The surface our antibody covers is a set of strands and their neighbouring loops, with hydrophobic side chains bordered by charged ones. It belongs to the propeptide of Tk-subtilisin, from Thermococcus kodakarensis.

Here is the target: GEQNTIRVIVSVDKAKFNPHEVLGIGGHIVYQFKLIPAVVVDVPANAVGKLKKMPGVEKVEFDHQAVLP

And here is our starting Fv: VH: EVQLVESGPALVKPTQTLTLTCSFSGFSLSRSLLLISWIRQPPGKALEWLALIYVGSERNYITYSSSLKTRLTISKDTSKSQVVLTMTNMDPVDTATYYCARLRIYIDSASLAVDLWGRGTLVTVSS VL: QPVLTQPPSASGTPGQRVTISCSGSSSNIGANAVSWYQQVPGTAPKLLIYGNNQRPSGVPDRFSGSKSATSASLAISGLQSEDEADYYCAANDDDGDNALVFGGGTKLTVL

Predicted complex (target, then binder):
């Protein structure tokens, strides 16, 4: 079955982004930074495309930043 | 490899405006979020955060130290891979090593930390 | 004045365990993750701990971090002479426009 929740960093336009809409695609907000325009969310892997198209979402990044150069 | 290099004058007279440039390399702005900060340290004293700018978005998302914000301006020039800080009305108490630094978002802990520091540039404010 | 309070100095002998405290408030340490930085004199700081207790690659496991309520602690076990340095805690502060606030620093002397 569908089992794959993934955690991503989402860069947002705070004026347009509605965190409640993440619930609508089967995800949830893990953490919402107050001082930068970013959120960490868990979403079903098959919902990443919907997340990328959500109003206010500028960029969706996987965990590649956690690996230092 | 990612690198941050500070440049600017070593000596500034009181009341003058300081301009510092951070040149970054080895980073793909199309693939990643880049948060650049300036942090200073007076000789023998503690670290003090000054400003933050989000590089990698067409929007200007900027925050300044609340105590210094009337004296600070930070900007970016993505075509030159540079971030520029200006600080007006310099005073001898502003003598410090100024660091360019990267704040990284750590997804595993949903947290921020400075994971990369430039070498720093000493700015002396003296008549 | 630093927003986060650290003891100005700490000391220990090789092999001992030393802790360095960092005291803040509900708007910074209470709400946000703590990071720790090591600064060897004459050099730039380097990241030692992020996310309260996570070690980046290359940091020995004798360094550990913890957080409780509005306070954080850095512990160094098996103290070595190369650990002699200044140590700074940091966190976001939700009450101000300060994306990062630092502690005043702790000078650790070995021996």
């Amino acid at each position: 079955g569908e089992q794959n929740t993934i955690r991503v960093i989402v860069s947002v336009d705070k004026a347009k982004f509605n965190p409640h809409e993440v619930l609508g695609i089967g995800g949830h907000i893990v953490y919402q930074f107050k001082l930068i325009p970013a959120v960490v969310v868990d979403v079903p892997a098959n919902a990443v495309g919907k997340l990328k198209k959500m109003p206010g979402v500028e960029k969706v990044e996987f965990d590649h930043q956690a690996v230092l150069p | 490899e990612v690198q941050l290099v500070e440049s600017g004058p070593a000596l500034v007279k009181p009341t003058q405006t300081l301009t510092l440039t951070c040149s970054f390399s080895g980073f793909s702005l199309s693939r990643s979020l880049l948060l650049i900060s300036w942090i200073r340290q007076p000789p023998g004293k503690a670290l003090e955060w000054l400003a933050l700018i989000y590089v990698g978005s067409e929007r200007n998302y900027i925050t300044y130290s609340s105590s210094l914000k009337t004296r600070l301006t930070i900007s970016k020039d993505t075509s030159k891979s540079q971030v520029v800080l200006t600080m007006t009305n310099m005073d001898p108490v502003d003598t410090a090593t100024y660091y360019c630094a990267r704040l990284r978002i750590y997804i595993d802990s949903a947290s921020l930390a400075v994971d990369l520091w430039g070498r720093g540039t000493l700015v002396t404010v003296s008549s | 004045q630093p927003v986060l309070t650290q003891p100005p100095s700490a000391s220990g002998t090789p092999g001992q365990r030393v802790t360095i405290s960092c005291s803040g408030s509900s708007s910074n340490i209470g709400a946000n993750a703590v990071s720790w930085y090591q600064q060897v004199p004459g050099t730039a700081p380097k990241l030692l701990i992020y996310g309260n207790n996570q070690r980046p690659s290359g940091v020995p496991d004798r360094f550990s971090g913890s957080k409780s309520a509005t306070s954080a602690s850095l512990a160094i076990s098996g103290l070595q002479s190369e650990d002699e340095a200044d140590y700074y805690c940091a966190a976001n502060d939700d009450d101000g426009d300060n994306a990062l606030v630092f502690g005043g620093g702790t000078k650790l002397t070995v021996l």

Every structure and binding effect we discuss is computed rather than measured, and may be mistaken. Numbering is sequential along each chain. H: and L: mark the heavy and light chains, and target residues have no prefix.

## Mutant 1

We begin with H:S32R/H:L33P/H:R59E. H:S32 touches Q65, the H:L33 backbone hydrogen-bonds to E61, and H:R59 contacts V12 and D13 while forming a salt bridge with E58.

Predicted binding is greatly reduced. Proline cannot donate a backbone hydrogen bond, and the new glutamate sits beside acidic D13 and E58. Both probably hurt.

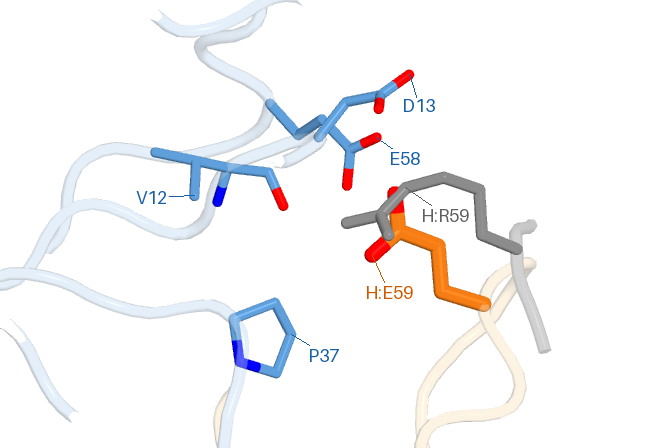
H:R59E beside D13 and E58, with the old side chain gray, the new one orange and target residues blue. Only one of the repeated predictions is pictured each time, with dashes for its possible hydrogen bonds; only those that persist from model to model count as bonds in the text.

## Mutant 2

In H:R31I/H:L33G/H:L112F, the arginine only grazes E61, H:L33 rests against it, and H:L112 covers F33 and I36.

The set is predicted to weaken binding. H:I31 reaches H64 and L68, but the glycine loses E61 and the phenylalanine loses I36, which may outweigh that gain.

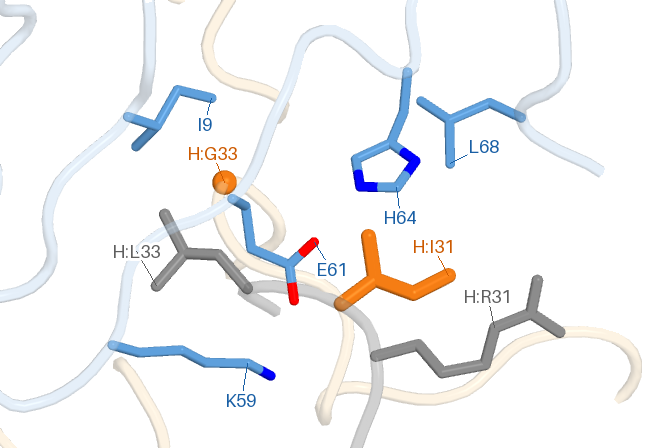
H:R31I/H:L33G near E61, H64 and L68, with the old binder overlaid on the new pose.

## Mutant 3

H:R59F/H:I107T/L:D94R replaces the salt-bridge partners of E58 and K34, plus an isoleucine lying against R7, V8, I9 and D63.

Predicted binding is about unchanged, so we keep the start. Both bridges go, while the threonine hydrogen-bonds to R7 and D63. Either the bridges matter little or the new bonds compensate.

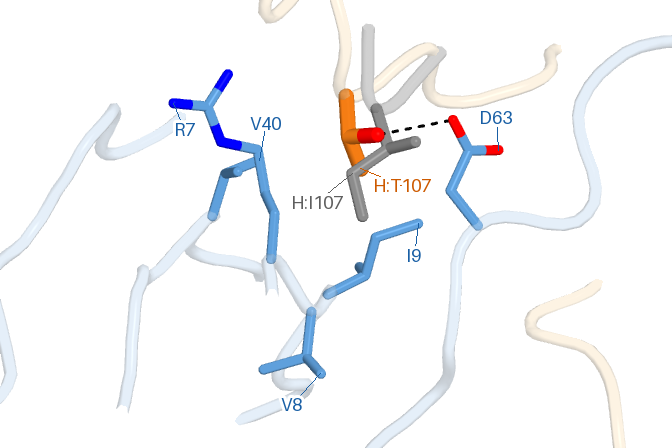
H:I107T among R7, I9 and D63.

## Mutant 4

Now consider H:S57Y/H:R59V/H:Y61V/H:S111I. The first two residues engage E58, H:Y61 lies along L35, I36 and P37, and H:S111 brushes F33.

Predicted binding falls sharply, and the complex cannot be modelled reliably. Removing so many CDR-H2 contacts together is a plausible cause.

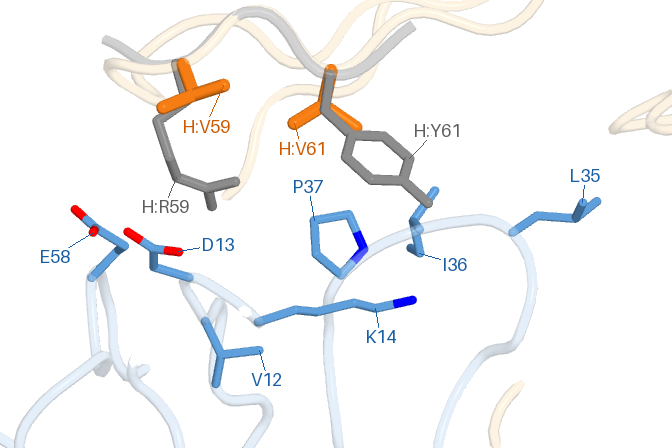
H:R59V/H:Y61V with L35, I36, P37 and E58.

## Mutant 5

H:R59K alone changes the side chain facing V12, D13 and E58.

Binding is predicted to stay much the same. The lysine retains only D13, and H:Y61 loses its contacts with L35 and I36, so arginine itself seems dispensable here.

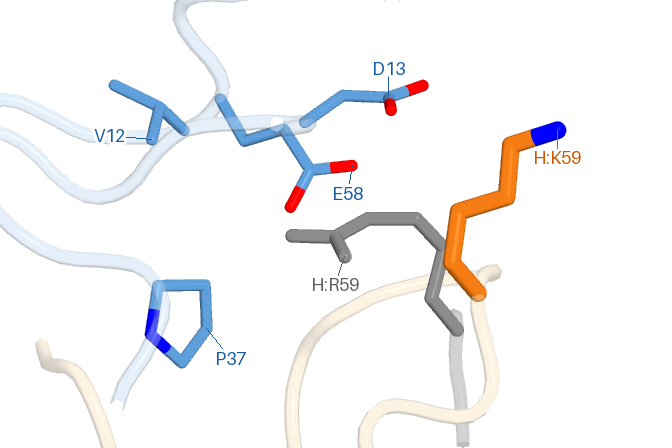
H:R59K near V12, D13 and E58.

## Mutant 6

Next comes H:L35F/L:N92S/L:N98P/L:L100F. H:L35 touches I36, both asparagines skim the target's L35, and L:L100 has no lasting contact.

Predicted binding is improved, and this becomes the best design so far. H:F35 spans I36 and P37, L:P98 meets K34 and L35, and L:F100 also reaches L35. Burying this largely hydrophobic loop probably outweighs lost hydrogen bonds to S11 and E58, though we cannot credit any one mutation.

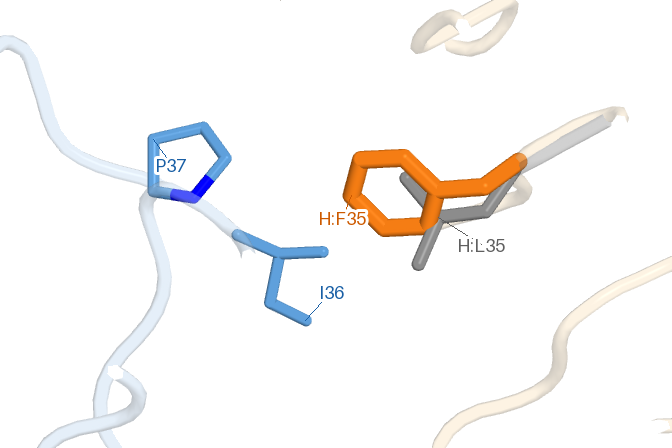
H:L35F against I36 and P37.

## Mutant 7

H:L33I moves a side-chain branch at a residue that touches I9 and S11 and bonds to E61 through its backbone.

This is predicted to strengthen binding, and we carry it forward. Isoleucine keeps those contacts and adds packing against K59 and E61, while H:Y54 and H:S57 regain their hydrogen bonds. Branching nearer the backbone probably fits these strands better.

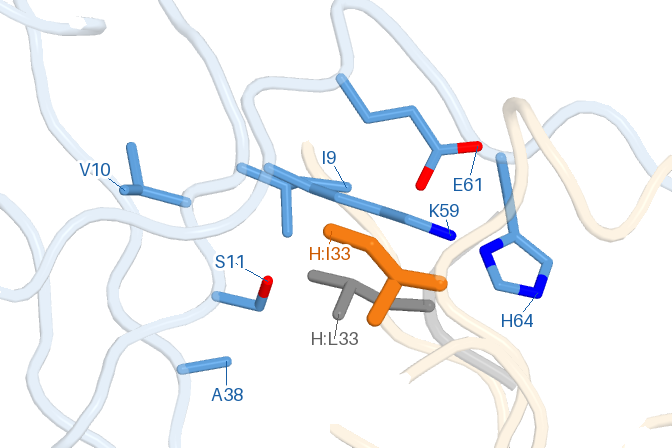
H:L33I among I9, S11, K59 and E61.

## Mutant 8

H:I33L/H:L34R/H:Y61W/H:A110G reverses that swap and adds three others. H:L34 has no steady partner, H:Y61 bonds to the L35 backbone, and H:A110 touches Y31 and V40.

Here predicted binding is reduced. The leucine holds only I9, tryptophan loses the tyrosine's hydrogen bond, and glycine barely reaches the target. Given the previous mutant, the reversal probably contributes.

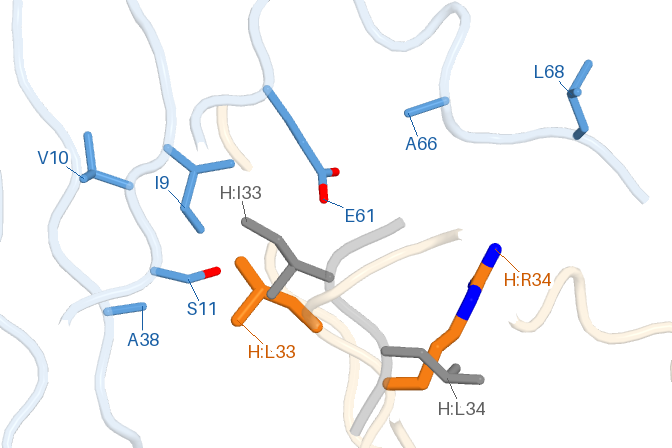
H:I33L/H:L34R near I9, E61 and L68.

## Mutant 9

What about H:I33V/H:Y54N/H:R59K? The isoleucine lies across the strands, the tyrosine contacts S11 and P37, and the arginine pairs with E58.

Predicted binding hardly moves, so the best design so far stands. Valine keeps the backbone bond with less packing, and asparagine loses contact. The lysine pairs with both D13 and E58, perhaps offsetting those losses.

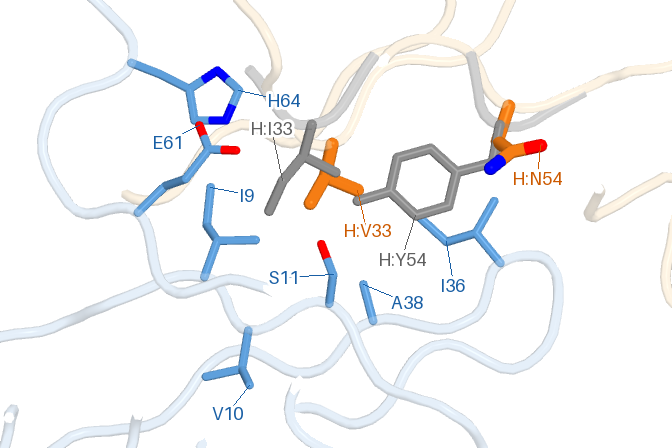
H:I33V/H:Y54N near I9, S11 and E61.

## Mutant 10

With H:S30D/H:I33H/H:A110Q/L:N32L we change a serine grazing K59, the isoleucine on the strands, and two residues contacting Y31.

Binding is predicted to weaken greatly. Histidine touches I9 and bonds to E61, but the backbone bond at that position is gone, as are two light-chain hydrogen bonds to Y31. Either site could be responsible.

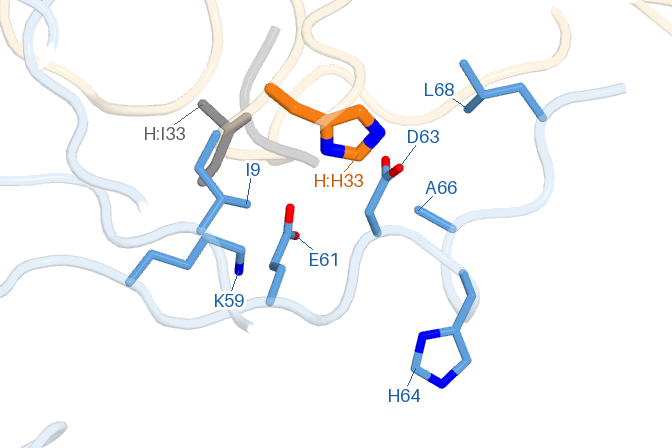
H:I33H near I9, K59 and E61.

## Mutant 11

L:D97N removes a charge from a CDR-L3 residue with no steady target contact.

Predicted binding is essentially unchanged, and we keep the aspartate. Asparagine finds no partner either, which likely explains the indifference.

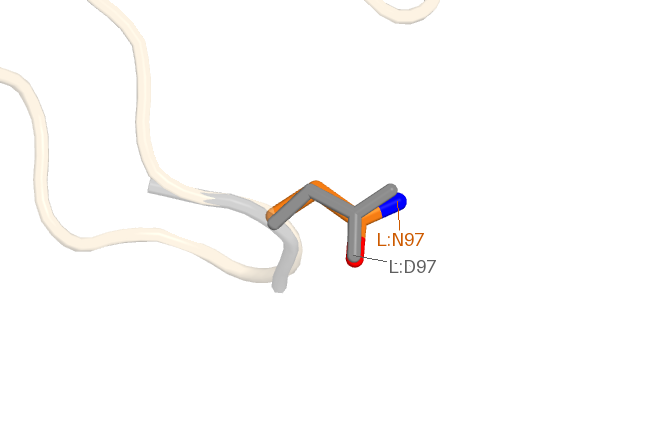
L:D97N, with no target residue close enough to draw.

## Mutant 12

Take H:I33P/H:R59K/H:I105V/H:D108R. The first two residues engage E61 and E58 respectively, H:I105 touches I9, F33 and I36, and H:D108 grazes R7.

Together they are predicted to weaken binding. H:R108 engages R7 and D63, and the lysine pairs with D13 and E58. However, proline loses the backbone bond and valine loses I36, which probably costs more.

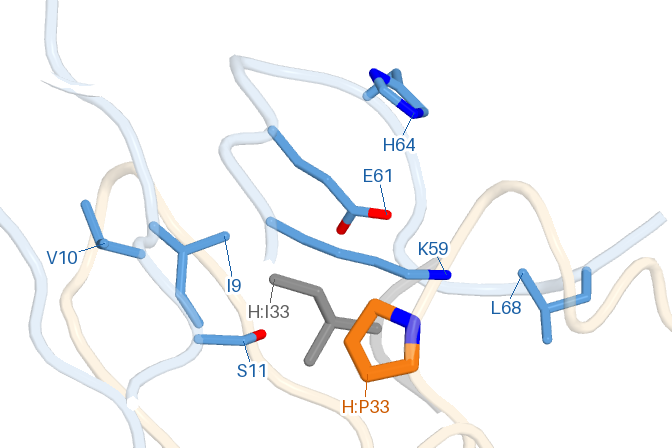
H:I33P near I9, S11 and E61.

## Mutant 13

H:Y106F/H:D108R/H:V114I lies wholly in CDR-H3. Of the old residues, only the aspartate approaches the target, lightly, at R7.

Predicted binding improves, giving a new best design so far. H:R108 makes a backbone hydrogen bond to R7 and a salt bridge with D63. The other two still lack steady contacts, so the charge reversal is the likeliest cause, although it is not tested alone.

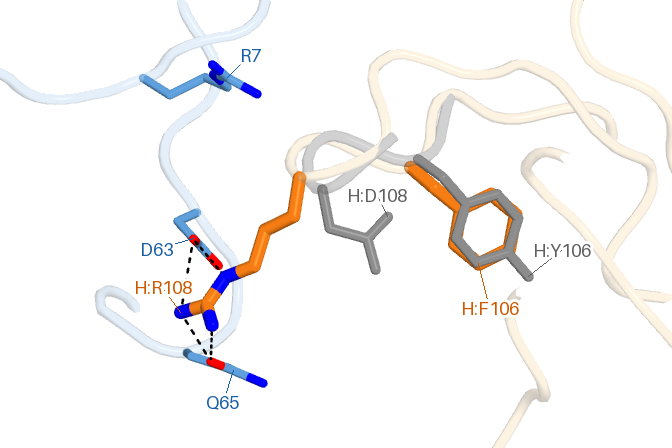
H:D108R/H:Y106F with R7, D63 and Q65.

## Mutant 14

In H:S28P/H:L103F/H:L112S, the serine has no regular partner, H:L103 skims L35, and H:L112 covers F33, L35 and I36.

The result is reduced predicted binding. H:F103 gains L35 and I36, but H:S112 keeps only F33. A small polar side chain probably covers this hydrophobic patch poorly.

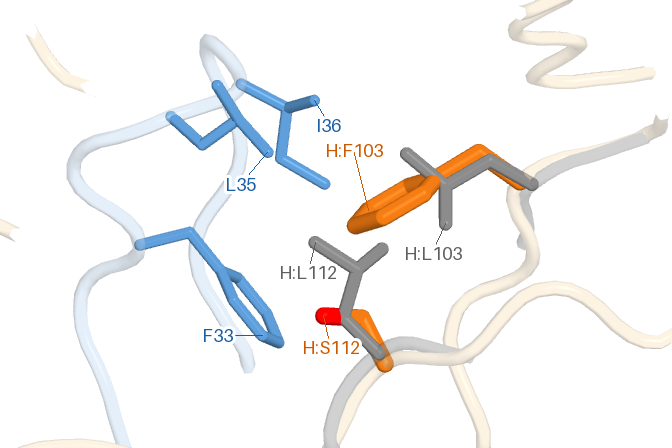
H:L112S/H:L103F beside F33, L35 and I36.

## Mutant 15

H:Y54W/H:S57D/H:R59H takes us to CDR-H2, where tyrosine bonds to S11, serine brushes E58 and K59, and arginine pairs with E58.

Binding is predicted to weaken. The S11 bond and E58 bridge disappear, while aspartate pairs with K59. Similar losses are tolerated in earlier mutants, so the contacts do not fully explain this.

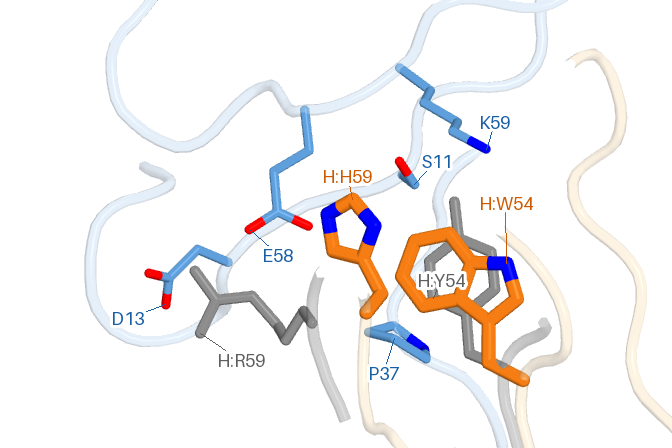
H:Y54W/H:R59H near S11, P37 and E58.

## Mutant 16

Now we have H:R31N/H:I33V/H:A110G/L:N32Q. In order, the old residues graze E61, span the strands, touch V40 and hydrogen-bond to Y31.

Predicted binding drops. Glutamine preserves the Y31 bond, but valine packs less widely and glycine scarcely reaches V40. Small packing losses may be adding up.

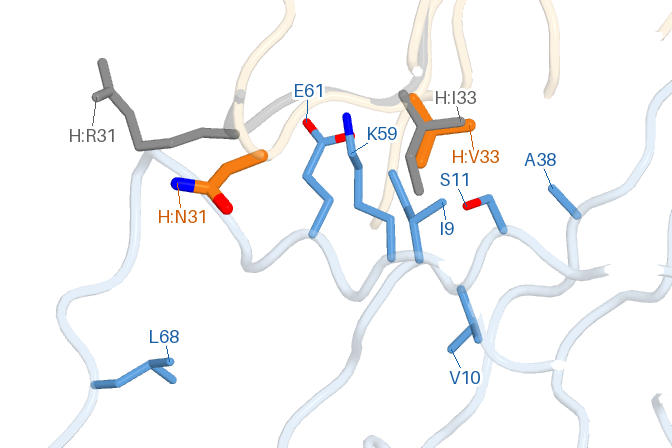
H:I33V/H:R31N near I9, V10, K59 and E61.

## Mutant 17

H:F35L/H:Y54N/H:R108Y alters the phenylalanine on I36 and P37, the tyrosine on S11, and the arginine paired with D63.

This combination is predicted to weaken binding. Leucine loses P37 and asparagine loses S11. H:Y108 keeps the backbone bond to R7 but cannot form a salt bridge, consistent with charge mattering there.

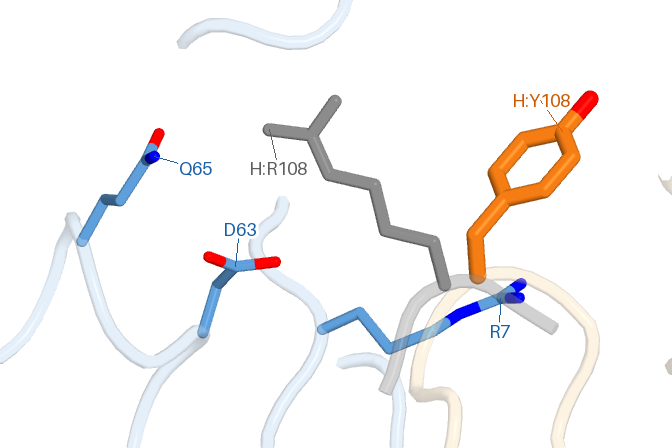
H:R108Y beside R7 and D63.

## Mutant 18

In H:I33E/H:A110F/L:D94E/L:A99T, the old residues respectively lie across the strands, touch V40, touch K34 and skim L35.

Predicted binding is far weaker, despite wider contact from H:F110 and a salt bridge from L:E94 to K34. H:E33 loses nearly all contact, probably because a carboxylate suits neither hydrophobic I9 nor acidic E61.

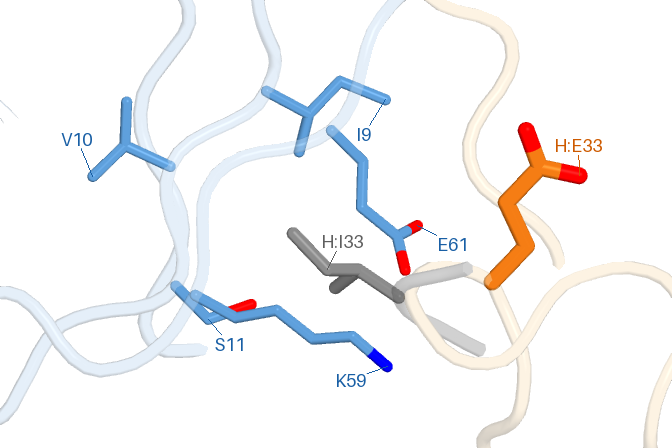
H:I33E near I9, S11 and E61.

## What the target wants

The best design overall combines mutants 6, 7 and 13: VH: EVQLVESGPALVKPTQTLTLTCSFSGFSLSRSILFISWIRQPPGKALEWLALIYVGSERNYITYSSSLKTRLTISKDTSKSQVVLTMTNMDPVDTATYYCARLRIFIRSASLAIDLWGRGTLVTVSS VL: QPVLTQPPSASGTPGQRVTISCSGSSSNIGANAVSWYQQVPGTAPKLLIYGNNQRPSGVPDRFSGSKSATSASLAISGLQSEDEADYYCAASDDDGDPAFVFGGGTKLTVL

It carries H:L33I/H:L35F/H:Y106F/H:D108R/H:V114I and L:N92S/L:N98P/L:L100F. Its interface is confidently modelled, and its predicted binding is far stronger than the start's.

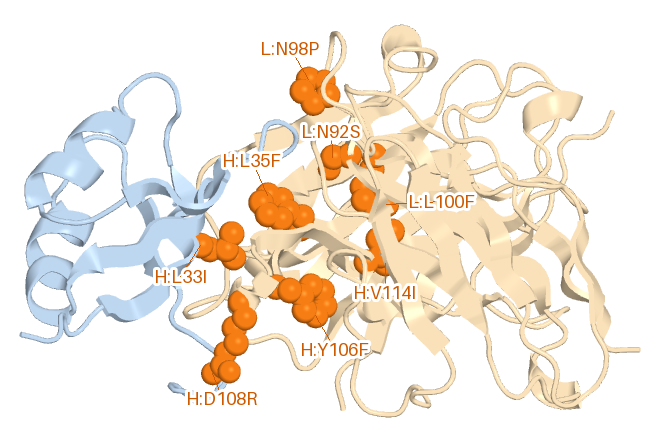
The final complex, with the target pale blue, the binder pale orange and changed side chains as orange spheres.

On the strands, the predictions favor isoleucine at H:33, with its backbone bonded to E61, and H:I105 and H:I107 against I9. Over the loop from F33 to P37, they favor hydrophobic cover from H:F35, H:Y61, H:L112, L:P98 and L:F100. Around the edge, they favor arginine at H:108 facing D63, alanine at H:110 against V40, and a hydrogen-bonding side chain at L:32 for Y31. H:59 is more forgiving and accepts lysine.

The predictions argue against proline, glycine, histidine or glutamate at H:33, an acid beside D13 and E58, a small polar residue at H:112, and stripping CDR-H2 of many contacts at once. Each of those warnings comes from combined mutations, so the clearest single lesson is the predicted preference for isoleucine over leucine at H:33.